Tuning a helical minibinder against a serine acetyltransferase

The binder covers a largely hydrophobic surface of a Bacillota serine acetyltransferase, formed mostly by helices and edged by loops and a strand. It is a 65-residue miniprotein that lays two helices across this patch. All structures and binding outcomes here are computed, and none has been checked by experiment.

Target sequence: MATDIQAAYNGDPAAYSTDEIIFCYPGMFAITVYRIAHELFIMNVPMIPRIISEYAHSVTGIDIHPGATIGKHFFIDHGTGVVIGETTIIGDNVKIYQGVTLGGLSTRKGQQLKGVKRHPTIGNNVTIYSGTSVLGGETVIGDGATIGGNAFIVSSVSAGMKVSVKNPQLEYSPSPSQLKNSEYWDWVI

Starting binder: NLISDEFFDFLDDMQKEYIEEFKEYLEENGGGADDDEILDYFKDMADKMFDELRNFLRRIRRRQQ

Modelled complex:
Amino acid sequence: MATDIQAAYNGDPAAYSTDEIIFCYPGMFAITVYRIAHELFIMNVPMIPRIISEYAHSVTGIDIHPGATIGKHFFIDHGTGVVIGETTIIGDNVKIYQGVTLGGLSTRKGQQLKGVKRHPTIGNNVTIYSGTSVLGGETVIGDGATIGGNAFIVSSVSAGMKVSVKNPQLEYSPSPSQLKNSEYWDWVI
Amino acid sequence: NLISDEFFDFLDDMQKEYIEEFKEYLEENGGGADDDEILDYFKDMADKMFDELRNFLRRIRRRQQ
């Protein structure tokens, strides 16, 4: 089972004939386990939703919290490194790629957000490309939006919009090892 | 496309069936089985799910050839 899932991991279901749909197994496996875990989670079954979700995570590299609410026809492509948090809401016909995080913002209020909607809402017919983070309980990705790769989204995106990162700015500075060979050690203390 | 619709219908039906199977297992055995036994049952169920999915996709492939 695990070996077959790994072999399928490099497939792209959007490009596939029926012969190639088999290679989408990691995403389909993780989603199917999520569907089972979610049903148990809303029934307040203890432990088991987390146990089977962690099993799916260990096999696929895809971490879907059983508390998430996910609509029909959800797809995960490639999948490694996907994280979907407990209070995430996802509509119908959504597709996400590897390394996407649907998460909470770093909490300045800590435990006060426990039990609160703290993960984003994803509308219907949304595509989120690889490596993007969408963060925050008030962040909404509108229906039909397309989110390009490697973005950091902490504010809502209007329906039908396309978001992309263009030539992100890079910052260059001396490495800590070069600074250690100079006077900077004195002021750090 | 037509394969996409048939695939989604099959997947939805399969997921519903296995959700009910696992719920029934837990009702009948969950109070007496430990977590490792429950997980082993789930792993065996997951293997059957994938075999069923694999067989479905092979049938679809043959019809298109």
């Amino acid at each position: 089972m695990a070996t077959d899932i790994q072999a399928a991991y490099n497939g792209d279901p959007a490009a596939y004939s029926t012969d190639e749909i088999i290679f989408c197994y990691p995403g389909m496996f993780a989603i199917t386990v999520y569907r089972i875990a979610h049903e148990l989670f809303i029934m307040n079954v203890p432990m088991i939703p987390r146990i089977i979700s962690e099993y799916a995570h260990s096999v696929t590299g895809i971490d879907i919290h059983p508390g998430a609410t996910i609509g029909k026809h959800f797809f995960i492509d490639h999948g490694t490194g996907v994280v979907i948090g407990e209070t995430t809401i996802i509509g119908d016909n959504v597709k996400i790629y590897q390394g996407v995080t649907l998460g909470g913002l770093s909490t300045r209020k800590g435990q006060q957000l426990k039990g609160v909607k703290r993960h984003p809402t994803i509308g219907n017919n949304v595509t989120i490309y690889s490596g993007t983070s969408v963060l925050g309980g008030e962040t909404v990705i509108g229906d039909g939006a397309t989110i390009g790769g490697n973005a950091f989204i902490v504010s809502s995106v209007s329906a039908g919009m396309k978001v992309s990162v263009k030539n992100p700015q890079l910052e260059y500075s001396p490495s800590p090892s070069q600074l250690k060979n100079s006077e900077y050690w004195d002021w750090v203390i | 496309n037509l394969i996409s619709d048939e695939f989604f219908d099959f997947l939805d039906d399969m997921q519903k069936e296995y959700i009910e199977e696992f719920k029934e297992y837990l009702e009948e055995n969950g109070g007496g089985a430990d977590d490792d036994e429950i997980l082993d049952y789930f792993k065996d169920m997951a293997d059957k799910m994938f075999d069923e999915l694999r067989n479905f996709l092979r049938r679809i492939r043959r019809r298109q050839q």

Every mutation is in the binder. Each mutant is built on and compared with the template, the best design so far, which begins as the starting binder.

Problem. Gln15, in the first helix, hydrogen-bonds to target Thr32, while Asp47, in the second, has no steady contact. What does Gln15Leu/Asp47Glu do?

Solution. The pair is predicted to diminish binding, so the template stays. The binder shifts, Leu15 lies against target Arg35 and Ile36, and Glu47 grazes target Thr18. Leucine cannot form the hydrogen bond, but the shift or Glu47 could equally be responsible.

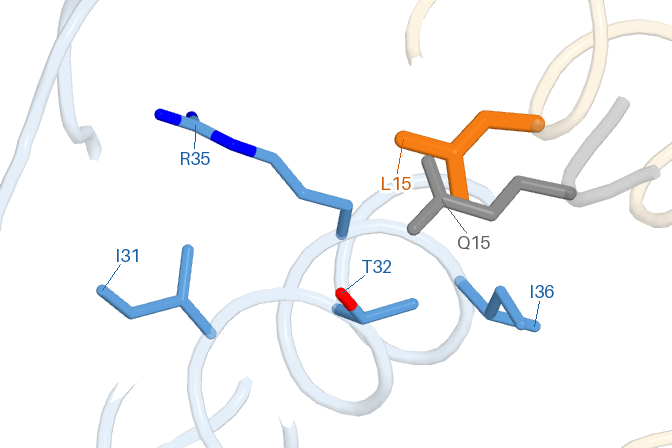
Gln15Leu near target Thr32, Arg35 and Ile36, with the old side chain gray, the new one orange and target residues blue. The close-ups each come from a single predicted structure, whose polar contacts are dashed; some don't hold up in repeat predictions, and the text doesn't count them.

Problem. Phe22, in the first helix, nestles among target Ile36, Leu40, Ile48 and Ile52. Leu57, in the second, touches target Ile21. How does Phe22Ser/Leu57Gln fare?

Solution. Predicted affinity is lower, and the mutant is dropped. In a shifted pose, Ser22 reaches only target Ile36, while Gln57 hydrogen-bonds to target Tyr25 and the backbone of Thr18. These bonds probably cannot repay the loss of a ring from a hydrophobic pocket.

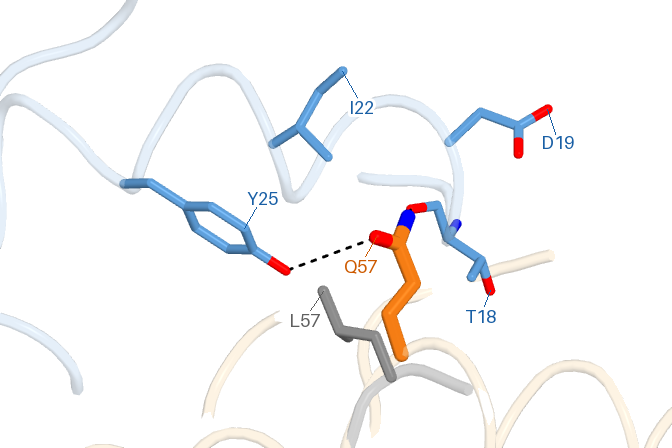
Leu57Gln near target Thr18 and Tyr25, with the old binder laid onto the new pose.

Problem. Phe50, in the second helix, rests against target Tyr25 and Phe29. What follows from Phe50Gln?

Solution. This mutation is predicted to boost binding and enters the template. Gln50 keeps both aromatic neighbors. Binder Met49 gains target Ile36 and binder Gln64 gains target Thr18, although binder Arg61 loses its salt bridge to target Asp19. A slimmer side chain may let the helix settle better, but the contacts give no clear explanation.

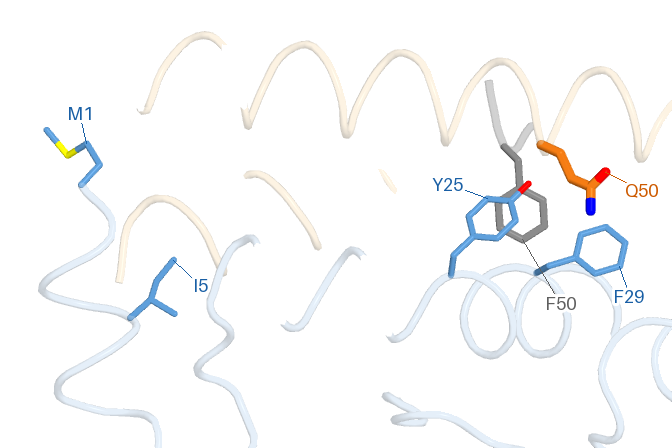
Phe50Gln beside target Tyr25 and Phe29.

Problem. Gln50 now lies against target Tyr25 and Phe29. What about Gln50Arg?

Solution. Arginine is computed to be unfavorable, and glutamine stays. Arg50 keeps target Phe29 but leaves Tyr25 and hydrogen-bonds to Tyr55, and the binder moves. The long, charged side chain seems to suit this aromatic site less well than a neutral amide.

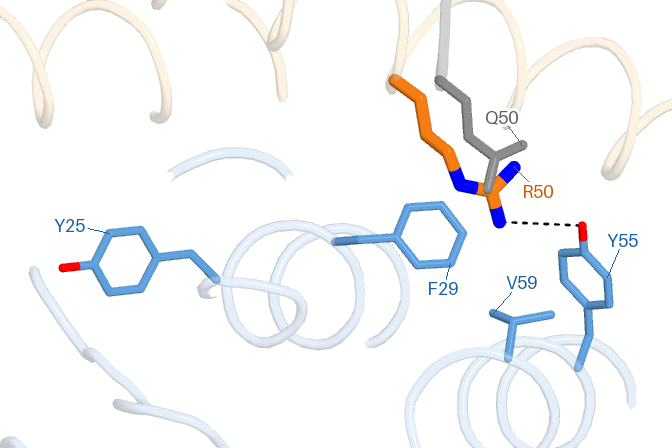
Gln50Arg with target Tyr25, Phe29 and Tyr55.

Problem. In the first helix, Phe8 touches His73 on a target loop, and Asp12 has no steady partner. What is the effect of Phe8Leu/Asp12Phe?

Solution. Predicted affinity is far lower, leaving the template unchanged. The binder can no longer be placed reliably, so no contacts can be read. Losing the ring at 8 and exposing a new one at 12 are both plausible causes.

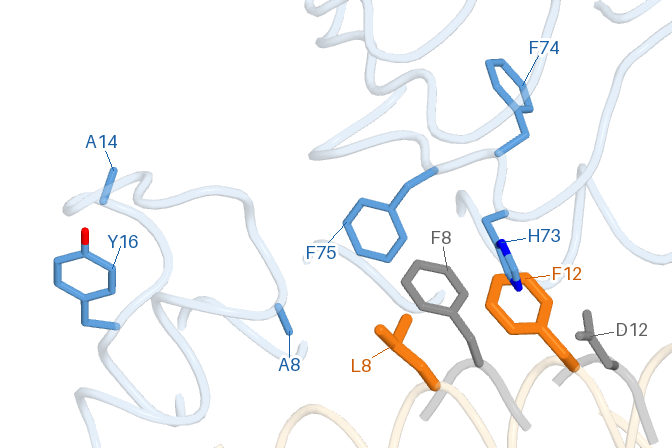
Phe8Leu/Asp12Phe near target Tyr16, His73 and Phe75.

Problem. In the second helix, Lys43 leans on target Tyr55, and Leu53 on target Tyr25 and Met28. How does Lys43Ile/Leu53Ile compare?

Solution. It is predicted to diminish binding sharply and is discarded. Ile43 keeps target Tyr55, but Ile53 loses target Met28, and binder Phe42 loses target Ile36. Isoleucine branches close to the backbone and may fit poorly at either site.

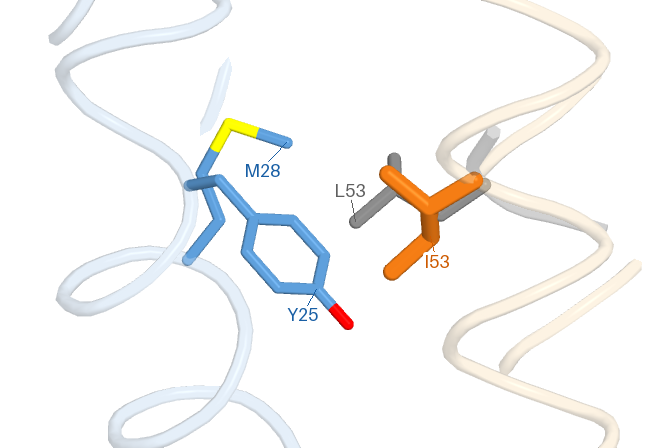
Leu53Ile beside target Tyr25 and Met28.

Problem. Gln15 hydrogen-bonds to target Thr32 and touches Arg35. Asp35, in the binder's second helix, touches target Ile51. What comes of Gln15Leu/Asp35Glu?

Solution. The combination is computed to be strongly unfavorable, and the template stands. Leu15 retains only target Arg35, while Glu35 reaches target Met47 as well as Ile51. The pose shifts and binder Ile19 loses target Arg35, so the cost may lie in how the whole binder sits.

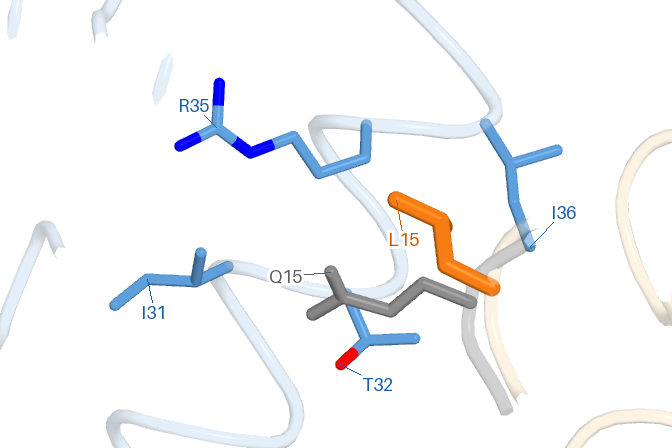
Gln15Leu with target Thr32, Arg35 and Ile36.

Problem. Ser4, early in the first helix, brushes target Ala14 and Ala15, and Phe8 meets target His73. What happens with Ser4Arg/Phe8Tyr?

Solution. Predicted affinity falls, so neither mutation is kept. Arg4 finds no steady partner, Tyr8 still meets target His73, and the binder shifts. The added hydroxyl or the bulkier arginine might be awkward here, but the contacts do not say which.

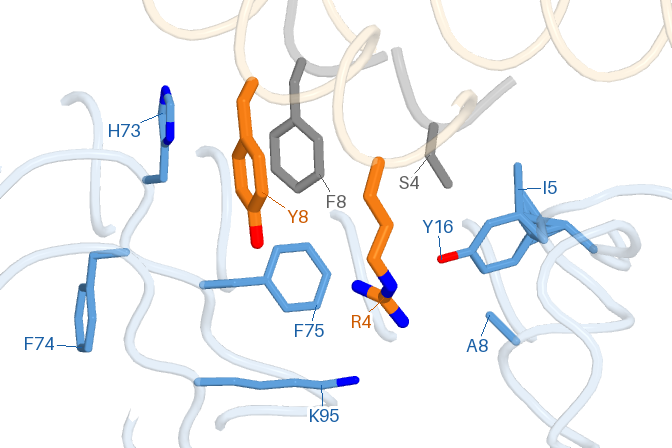
Ser4Arg/Phe8Tyr near target Tyr16, His73 and Phe75.

Problem. Phe7, in the first helix, contacts target Met28 and Phe75. Leu53 contacts target Tyr25 and Met28. What does Phe7Tyr/Leu53Gln do?

Solution. Predicted affinity is higher, and this mutant becomes the template. Tyr7 adds target Ile21 and Cys24 to its neighbors. Gln53 adds target Phe29 and a hydrogen bond to Thr32, while binder Gln15 gives up its own bond to that threonine. Unlike isoleucine, glutamine is unbranched near the backbone and has a polar tip, which may suit this site, though the gain could also come from Tyr7.

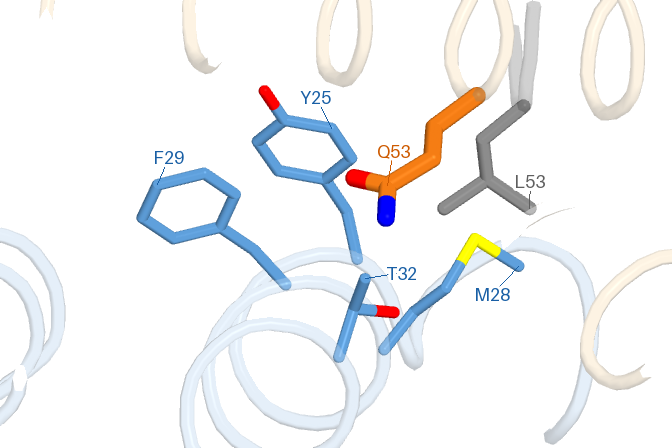
Leu53Gln among target Tyr25, Met28, Phe29 and Thr32.

Problem. Phe8 now sits among target Tyr16, His73 and Phe75, and Phe22 against target Ile36, Leu40 and Ile48. How does Phe8Ile/Phe22Met fare?

Solution. The pair is predicted to diminish binding greatly and is set aside. The pose changes, with Ile8 just grazing target Tyr9 and Met22 keeping only target Ile36. Binder Tyr7 also loses target Met28 and Phe75. Hydrophobicity alone is apparently insufficient at one or both sites, where a broad ring may be needed.

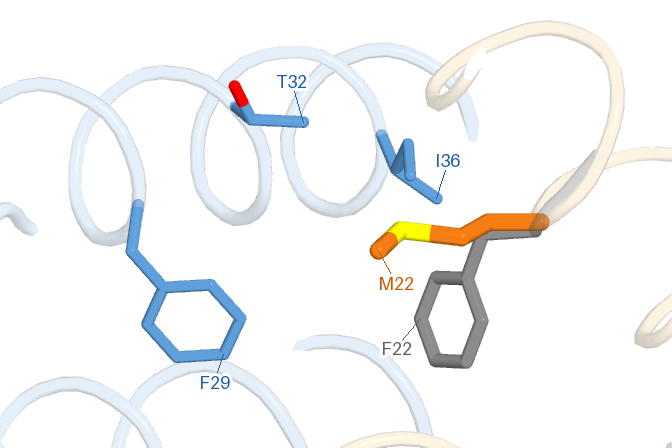
Phe22Met near target Ile36, with the old binder laid onto the new pose.

Problem. Leu2, near the binder's N-terminus, has no steady contact, while Phe8 adjoins target Tyr16, His73 and Phe75. What about Leu2Val/Phe8Gln?

Solution. Predicted affinity is much lower, and the template is retained. Val2 also lacks a partner, and Gln8 holds only target His73. Binder Gln53 loses its hydrogen bond to target Thr32. Since position 2 stays off the interface, the missing ring is the likelier cause.

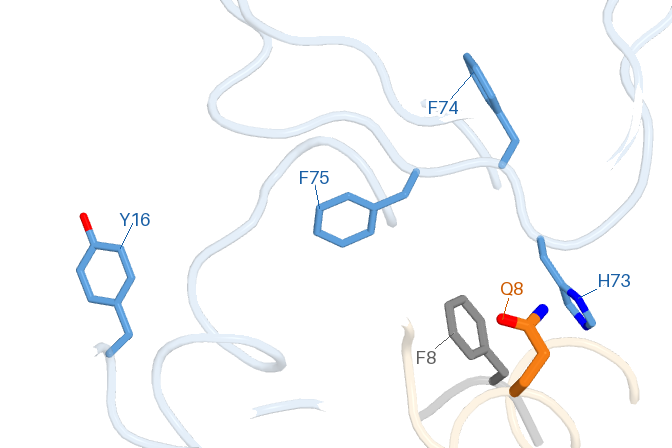
Phe8Gln facing target Tyr16, His73 and Phe75.

Problem. From the same unengaged Leu2 and the same Phe8 contacts, what does Leu2Met/Phe8Ser give?

Solution. This mutant is computed to be highly unfavorable and is not kept. Met2 makes no steady contact, Ser8 touches only target His73, and binder Ile3 and Tyr7 both lose target Ile21. Phe8 may therefore help seat this whole end of the helix.

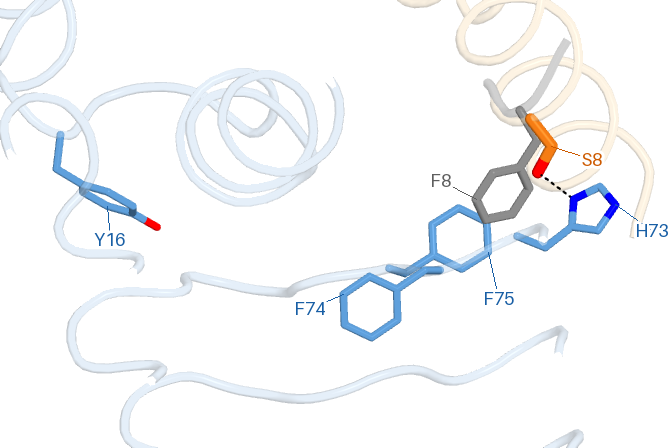
Phe8Ser facing target Tyr16, His73 and Phe75.

Problem. Phe42, in the second helix, fits among target Val33, Ile36, Ile52 and Tyr55. Its neighbor Lys43 also touches target Tyr55. What follows from Phe42Ala/Lys43Gly?

Solution. Predicted affinity drops steeply, so the template holds. The binder shifts, Ala42 touches only target Ile51, and Gly43 scarcely reaches target Tyr55. Alanine probably leaves the hydrophobic pocket unfilled, and glycine may also loosen the helix.

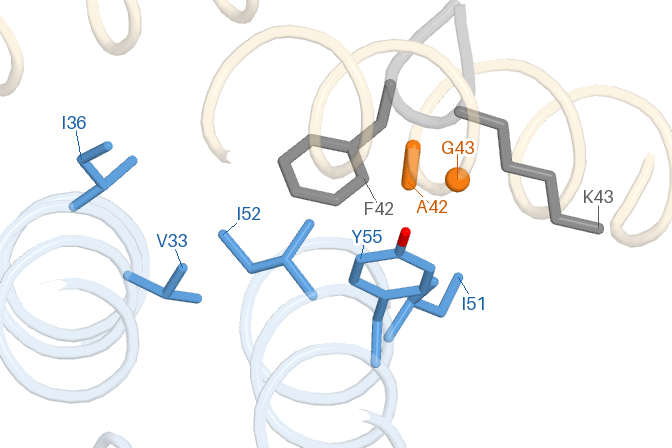
Phe42Ala/Lys43Gly with target Val33, Ile36, Ile51, Ile52 and Tyr55.

Problem. Gln15 lies against target Thr32 and Arg35. Ile38, in the second helix, lies against target Ile48. What is the effect of Gln15Leu/Ile38Asp?

Solution. The mutations are predicted to diminish binding severely and are dropped. No dependable placement of the binder emerges. A carboxylate against isoleucine is likely to be costly, but every mutant carrying Leu15 has also lost ground, so the blame cannot be assigned.

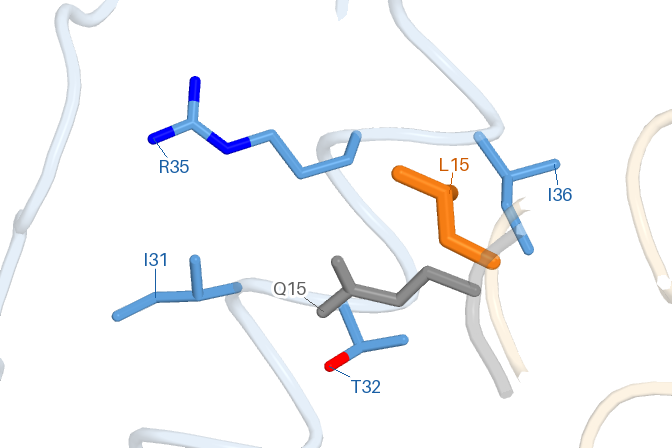
Gln15Leu near target Thr32, Arg35 and Ile36.

Problem. Met14, in the first helix, touches target Thr32. Gln64, at the end of the second, touches target Thr18. How does Met14Gln/Gln64Leu compare?

Solution. The pair is computed to be favorable and joins the template. Gln14 only skims target Thr32, while Leu64 covers target Ile22 as well as Thr18. Extra hydrophobic contact at the helix end is a plausible reason, although neither mutation is tested alone.

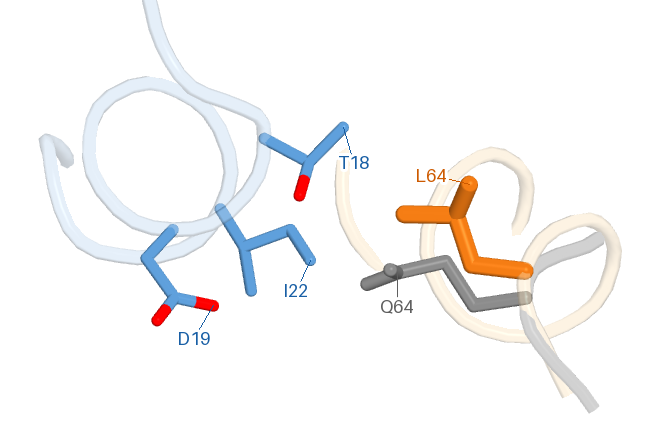
Gln64Leu beside target Thr18 and Ile22.

Problem. Ser4 now contacts target Tyr16, and Gln15 contacts target Thr32 and Arg35. What does Ser4Val/Gln15Val do?

Solution. Predicted affinity is about the same, and the template stays. Val4 has no steady partner, but Val15 keeps both of glutamine's neighbors. Binder Leu26 gains target Ile48 while a few other contacts fade, so the changes may roughly cancel.

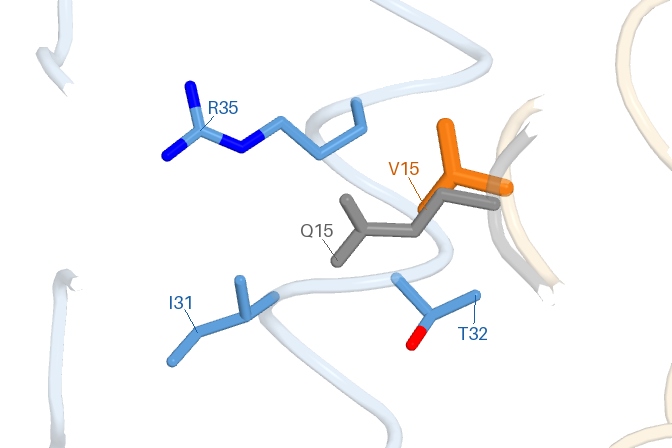
Gln15Val beside target Thr32 and Arg35.

Problem. Phe42 occupies the pocket of target Val33, Ile36, Ile52 and Tyr55, and Leu64 covers target Thr18 and Ile22. What comes of Phe42Asn/Leu64Phe?

Solution. Computed affinity is far lower, and the mutant is discarded. The binder's position becomes too uncertain to assign contacts. Like alanine, asparagine probably cannot fill the pocket, and it is polar besides, though Phe64 may also contribute.

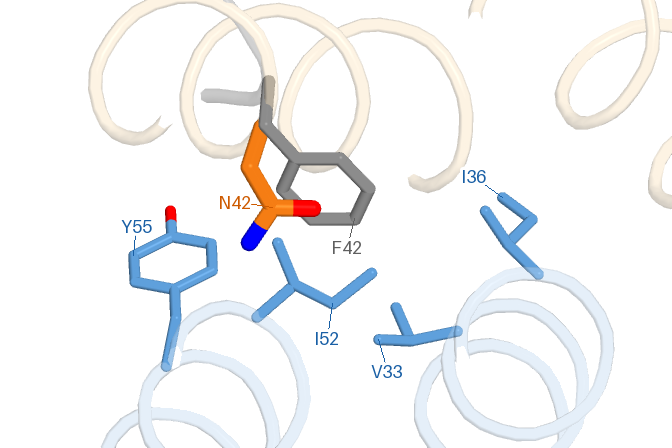
Phe42Asn near target Val33, Ile36, Ile52 and Tyr55, with the mutant laid onto the template's pose.

Problem. Gln15 rests on target Thr32 and Arg35. What does Gln15Val do alone?

Solution. It is computed to be essentially neutral, so Gln15 remains. Val15 keeps the same neighbors, though binder Ile19 loses target Arg35 and binder Phe22 loses target Ile36. With binder Gln53 now bonding to target Thr32, position 15 apparently needs no amide. The similar result with Ser4Val included suggests that mutation matters little too.

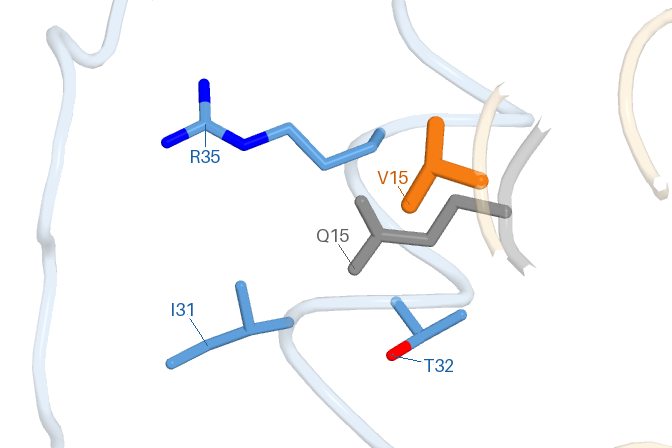
Gln15Val with target Ile31, Thr32 and Arg35.

The best design carries Phe7Tyr/Met14Gln/Phe50Gln/Leu53Gln/Gln64Leu. Its predicted binding is far better than the starting binder's, and its interface is modelled with confidence.

Final binder: NLISDEYFDFLDDQQKEYIEEFKEYLEENGGGADDDEILDYFKDMADKMQDEQRNFLRRIRRRLQ

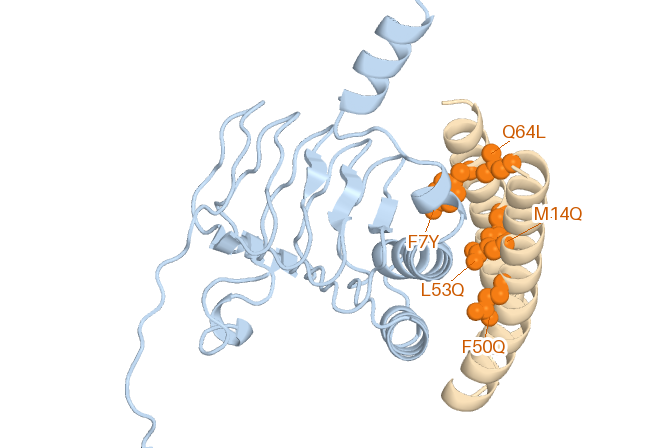
The final complex, with the target pale blue, the binder pale orange and side chains that differ from the start as orange spheres.

The predictions favor a binder that keeps phenylalanine at three sites: Phe8 against target Tyr16, His73 and Phe75; Phe22 against target Ile36, Leu40 and Ile48; and Phe42 against target Val33, Ile36, Ile52 and Tyr55. Every mutant replacing one of these has lower predicted affinity, though each also carries a second mutation. Binder Ile19, Leu26, Ile38 and Leu39 extend the hydrophobic surface around the latter two.

Along target Tyr25, Met28, Phe29 and Thr32, the predictions favor glutamines that lie against the surface and offer hydrogen bonds. The evidence is direct for binder Gln50, while Gln53 shares its credit with Tyr7, which spans target Ile21, Cys24, Met28 and Phe75. Leu64 over target Thr18 and Ile22 is favored together with Gln14, and binder position 15 accepts glutamine or valine.

The predictions argue against small or polar residues in the phenylalanine sites and against arginine at binder position 50. Less certainly, because they appear only in pairs, they also disfavor leucine at 15, aspartate at 38, isoleucine or glycine at 43, and isoleucine at 53.